User: The target is a protein from prophage PssSM-01: MNHLPAVLEYQDVLKAAALAFLERHQCEHLGDDQQLFDRAVQHLVTDYDVLTTTAEKLVHLACSDMSAIRDRQRLDMKSSTSTHTVIIDPATGNAWAVPVSLIYERILNAPDNGRFRIAAP

The starting design is an 88-residue minibinder: SEKAKMRPSLQTMVVQLNLADSPEEIEKVIKASTKKFKKFGVNFDQKELFKEFLKVKKEAKGSDKENFLKAMLYVHSKMLKKVEKKLN

Where do they meet?

Advisor: The binder's first helix lies across target V7, Y10, Q11 and L14, and also reaches V50, L51, T54 and L58. Salt bridges engage target D49 and K57, while the binder's fourth helix meets the target's N-terminal loop. Every structure and effect on binding described here comes from computation, not experiment.

User: Binder V15, in the first helix, sits against target Y10, Q11 and L14. What does V15I do?

Advisor: It is computed to be unfavorable, so the start remains the working design. No reliable pose emerges, but the pocket may lack room for another methyl group.

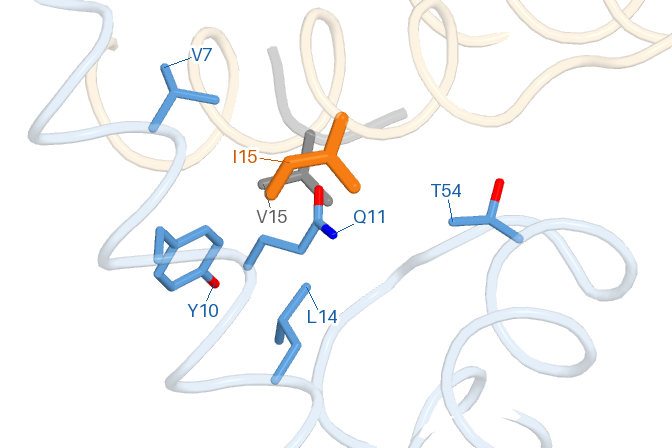
V15I beside target Y10, Q11 and L14, with the old side chain gray, the new one orange and target residues blue. Dashes in these pictures mark polar contacts in a single prediction; the text goes by what most predictions agree on, which may be fewer bonds.

User: Binder Q16 touches target V50, L51 and T54; binder L19 touches target Q11 and L58; and binder D21 pairs with target K57. What about Q16F+L19V+D21S?

Advisor: This variant is computed to be strongly unfavorable, and its placement is uncertain. It removes the groups that bond to the target's L51 backbone and K57 amine, either of which could matter.

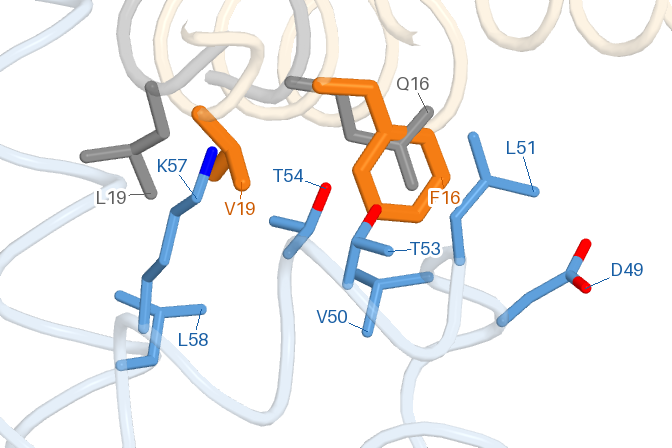
Q16F and L19V overlaid on the earlier pose, near target V50, L51, T54 and L58.

User: Binder L80, in the fourth helix, rests on target H3. How does L80P fare?

Advisor: It is computed to be strongly favorable and joins the working design. P80 has no lasting contact, but binder Q16 gains a hydrogen bond to target T54 and binder F68 reaches target V7 and L8, while binder N18 leaves V7. Proline disrupts helices, so it may act indirectly by resettling this one.

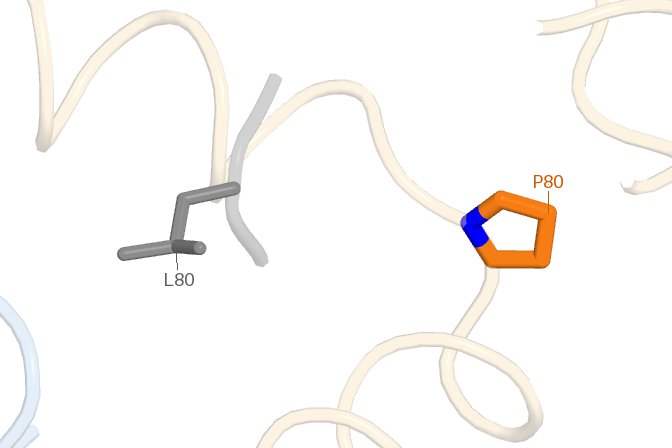
L80P, with the old binder overlaid on the new pose.

User: Binder V14 touches target V7, while K65 and L73 in the fourth helix graze target L8 and L4, respectively. And V14S+K65L+L73R?

Advisor: The combination is computed to be favorable, and all three edits carry forward. The pose shifts: S14 keeps target V7, L65 meets target P5, and R73 has no stable partner. Binder N18 regains target V7, while binder F68, L69 and M72 lose contacts. The new fit may help, though no single edit can be credited.

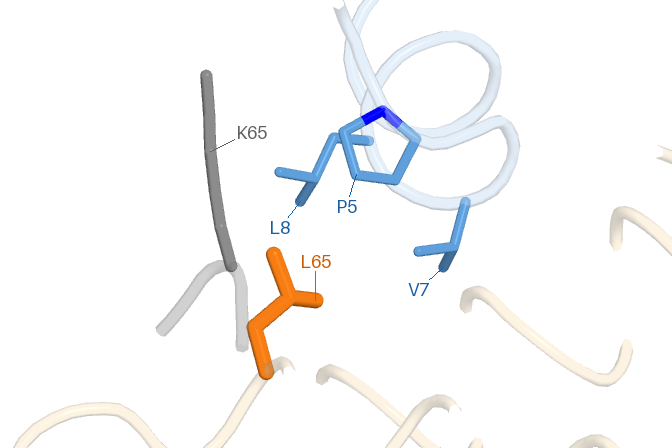
K65L beside target P5, V7 and L8.

User: Binder L19 lies against target Q11 and L58, its backbone hydrogen-bonded to target K57. What happens with L19K?

Advisor: The computed effect is strongly unfavorable, with no dependable pose. Lysine probably sacrifices leucine's nonpolar fit and brings a like charge near target K57.

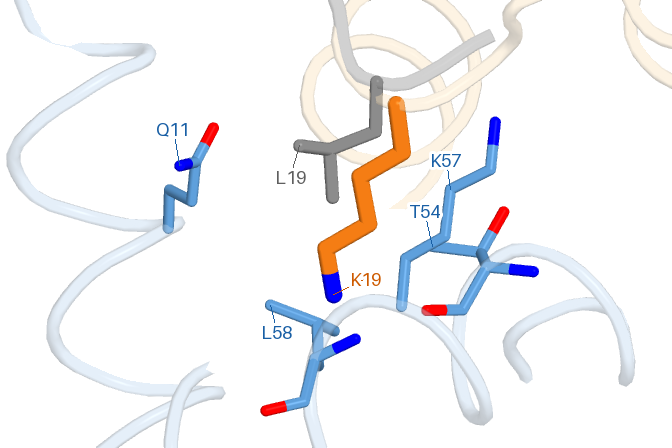
L19K overlaid on the earlier pose, near target Q11, K57 and L58.

User: Binder P80 has no consistent target partner. What about P80Y?

Advisor: It is computed to be favorable and enters the working design. Y80 rests against target H3, binder N18 and M72 reach target M1, and binder K36 bonds to the target's D49 backbone, though binder F68 leaves target V7. The ring plausibly helps hold the N-terminal loop. Merely touching H3 cannot explain this, since leucine does that too.

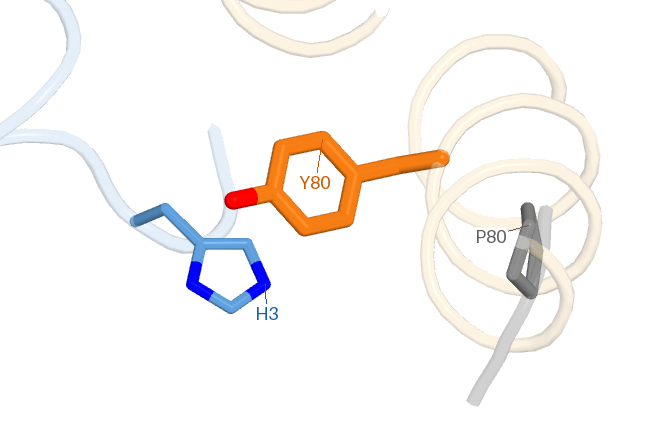
P80Y beside target H3, with the old binder overlaid on the new pose.

User: D21, in a binder loop, forms a salt bridge with target K57. Does D21E matter?

Advisor: It is computed to be neutral, so D21 stays. Glutamate keeps the bridge and also lies along K57, suggesting that either length delivers the charge.

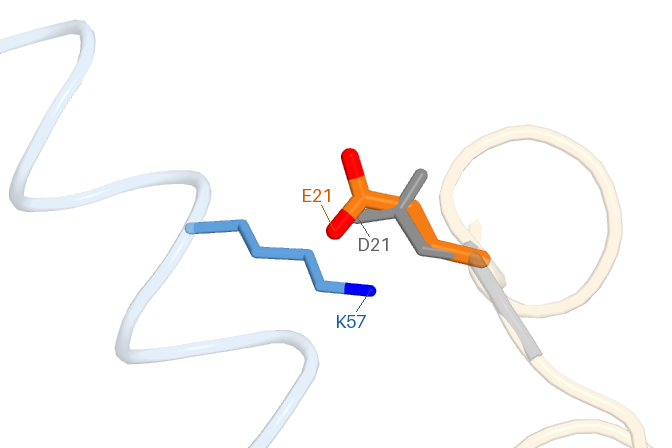
D21E beside target K57.

User: Binder Q16 hydrogen-bonds to target L51 and T54. Binder H76 contacts target M1, which binder L17 only brushes. How about Q16D+L17F+H76N?

Advisor: Together they are computed to be strongly unfavorable. D16 keeps the hydrogen bonds but loses packing against target V50 and T54. Neither F17 nor N76 holds a contact, and binder N18, M72 and R73 all lose target M1. Either region could account for the drop.

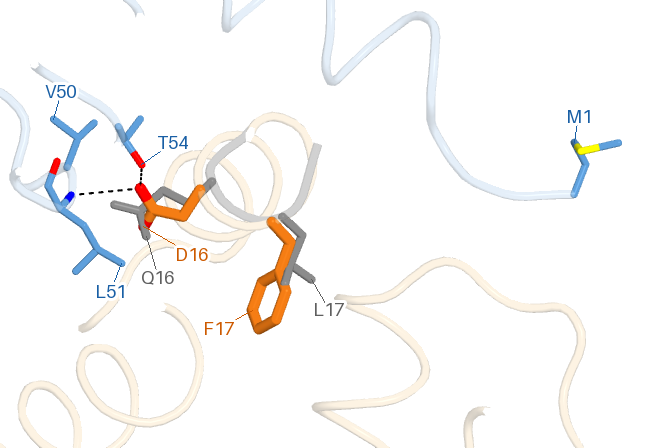
Q16D and L17F with target M1, V50, L51 and T54.

User: Binder N18 touches target M1 and V7 and hydrogen-bonds to target Q11. What does N18E do?

Advisor: This edit is computed to be unfavorable. E18 retains only the V7 contact. The short, neutral amide, which can both donate and accept hydrogen bonds, seems to fit better than a longer carboxylate.

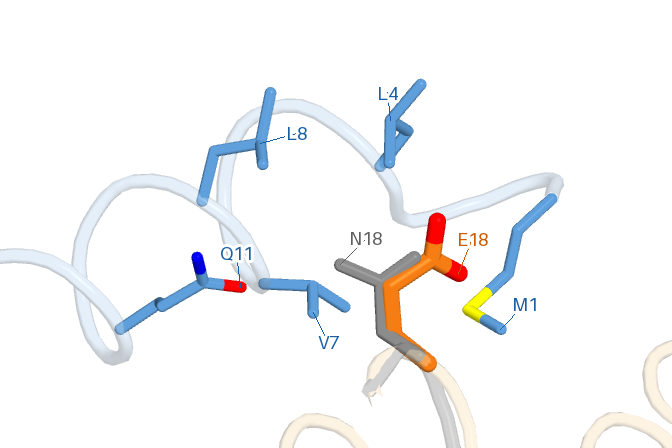
N18E with target M1, V7 and Q11.

User: Binder E25, in the second helix, pairs with target K57. And E25W?

Advisor: That is computed to be strongly unfavorable. The binder's position becomes uncertain, but tryptophan cannot form the salt bridge, and its bulk may add to the cost.

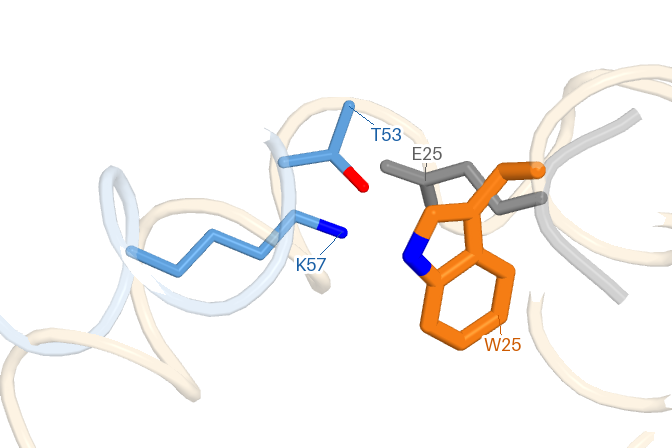
E25W overlaid on the earlier pose, near target T53 and K57.

User: Binder V15 sits among target Y10, Q11 and L14, while binder R73 now touches target M1 and binder Y80 meets target H3. What about V15F+R73I+Y80N?

Advisor: The set is computed to be strongly unfavorable and gives no trustworthy pose. Crowding at position 15 and loss of the ring at 80 are plausible causes, but the three edits cannot be separated.

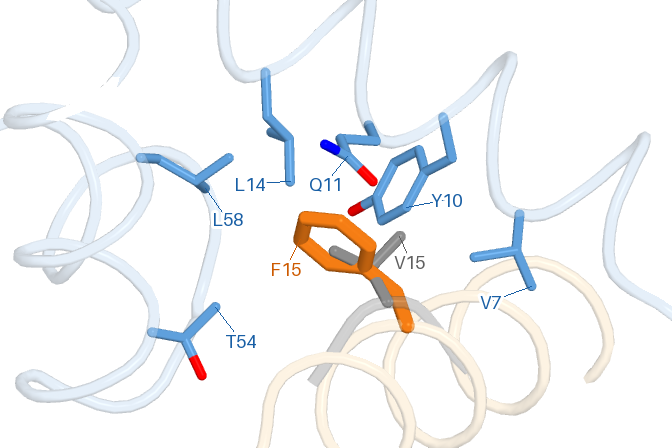
V15F with target Y10, Q11 and L14.

User: The binder's own Q11, in the first helix, leans on target Y10. How does Q11Y fare?

Advisor: It is computed to be unfavorable. Y11 touches target A6 as well as Y10, and binder R73 reaches target N2 and L4. However, binder T12, Q16 and N18 lose packing with target V50, L51 and M1, respectively. The larger ring may nudge its neighbors out of place.

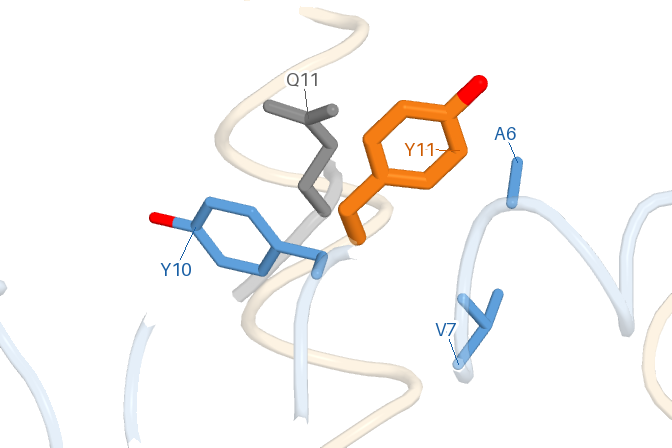
Q11Y beside target A6, V7 and Y10.

User: Binder A32, in the second helix, touches target L51. What does A32V change?

Advisor: The computed result is essentially unchanged, and A32 stays. Valine meets the same leucine, so the extra bulk apparently adds little.

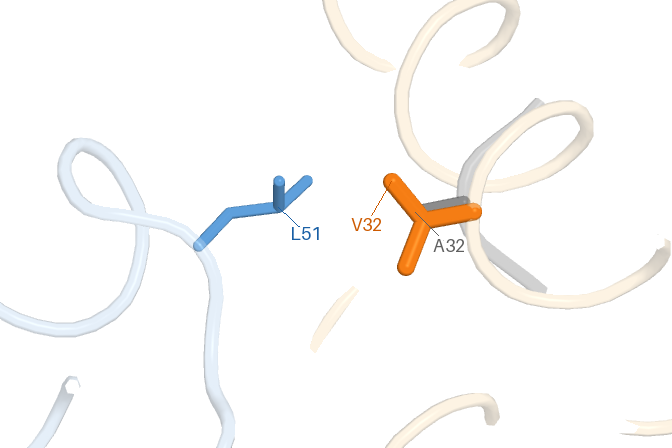
A32V beside target L51.

User: What if binder L19, between target Q11 and L58, takes the edit L19Q?

Advisor: Glutamine is computed to be strongly unfavorable, leaving no well-defined pose. Since a neutral polar residue fares badly just as lysine does, lost hydrophobic packing is a likelier shared cause than charge.

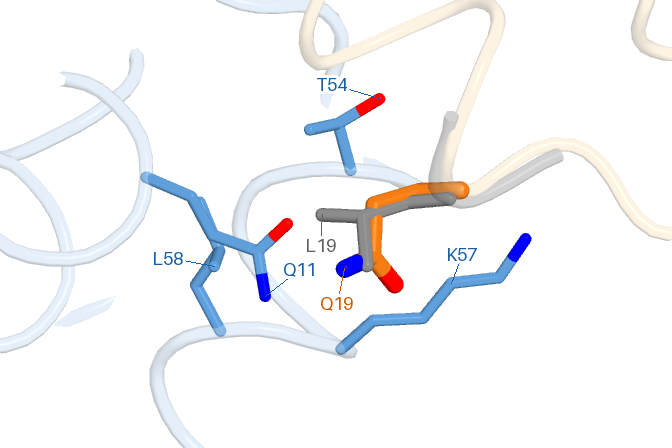
L19Q with target Q11, K57 and L58.

User: Binder T12, in the first helix, contacts target V50. And T12K?

Advisor: It is computed to be unfavorable. K12 keeps V50, forms a salt bridge with target D49 and bonds to the target backbone at Y48 and D49. Meanwhile, binder V15 trades target L14 for V7. The new polar contacts may not repay that disturbance or the cost of ordering a flexible lysine.

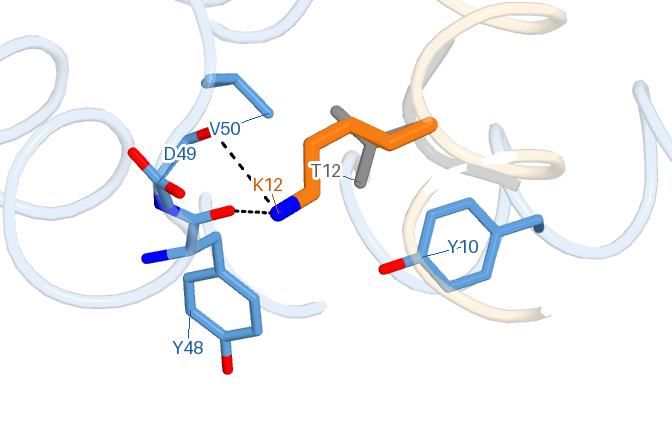
T12K with target Y48, D49 and V50.

User: With binder T12 on target V50, and binder H76 and, faintly, L17 on target M1, what does T12A+L17F+H76N do?

Advisor: This variant is computed to be strongly unfavorable. A12 only skims its target neighbors, and F17 and N76 lack stable partners. Binder L19 gains packing with target K57, but binder N18, M72 and R73 again lose target M1. Both variants containing L17F+H76N show that loss, which implicates the pair without isolating it.

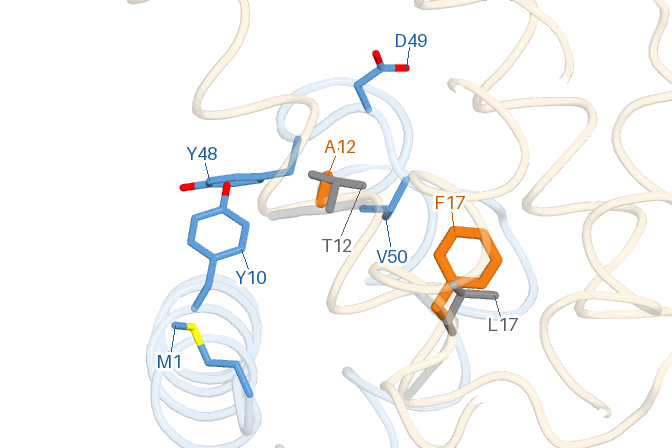
T12A and L17F with target M1, Y10 and V50.

User: Binder A20, in a loop, grazes target K57, binder E25 pairs with that lysine, and binder R73 touches target M1. What about A20G+E25R+R73Q?

Advisor: These edits are computed to be strongly unfavorable, with no reliable placement. Reversing the charge facing K57 is a likely contributor, consistent with E25W, though the other edits may share the blame.

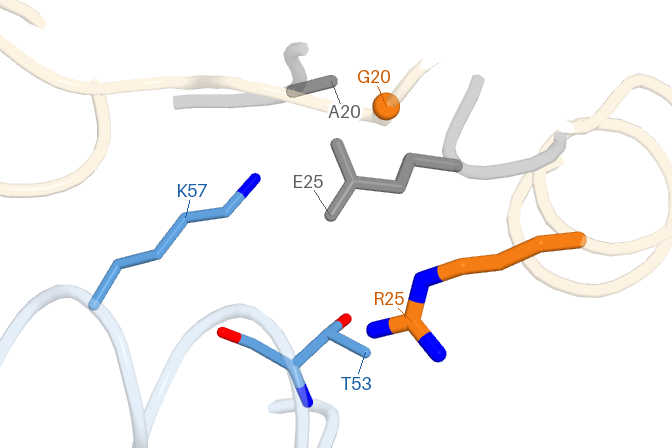
E25R and A20G overlaid on the earlier pose, near target T53 and K57.

User: Binder A32 still rests against target L51. How does A32Y compare?

Advisor: It is computed to be about neutral and is not carried forward. Y32 keeps L51, contacts target D49 and bonds to its backbone, while binder K36 loses its own bond to that backbone. The gain and loss may cancel.

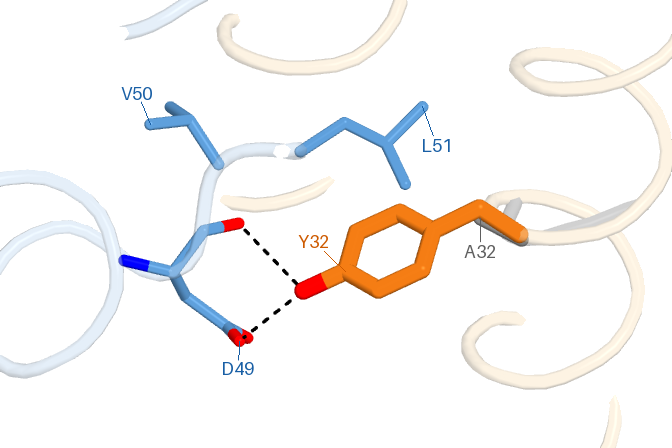
A32Y with target D49, V50 and L51.

User: Which design ranks best overall?

Advisor: The working design, carrying V14S+K65L+L73R+L80Y, is computed to be strongly favorable relative to the start and has a confidently predicted interface. Its sequence is: SEKAKMRPSLQTMSVQLNLADSPEEIEKVIKASTKKFKKFGVNFDQKELFKEFLKVKKEAKGSDLENFLKAMRYVHSKMYKKVEKKLN

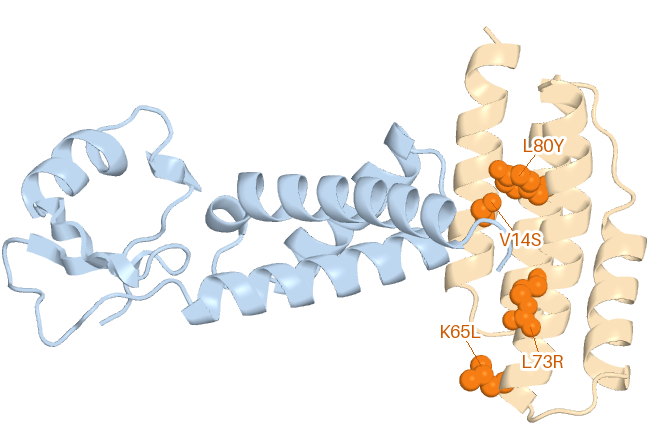
The final complex, with the target pale blue, the binder pale orange and side chains that differ from the start as orange spheres.

User: What does this target want from a binder?

Advisor: The predictions favor a closely fitted first helix. That means a compact V15 among target Y10, Q11 and L14, and a hydrophobic L19 against target L58. Neutral amides suit binder positions 16 and 18, bonding to the target's L51 backbone, T54 and Q11.

Around that core, they favor acidic binder residues at 21 and 25 facing target K57, and retain binder K36 opposite target D49. On the fourth helix, tyrosine at 80 suits target H3, while binder M72, R73 and H76 gather around target M1. Binder position 32 tolerates alanine, valine or tyrosine.

The predictions argue against larger side chains at binder positions 11, 12 and 15, polar ones at 19, glutamate at 18, and losing the acid at 25. They also disfavor variants that release target M1, and those that add a contact at the expense of the first helix's existing packing.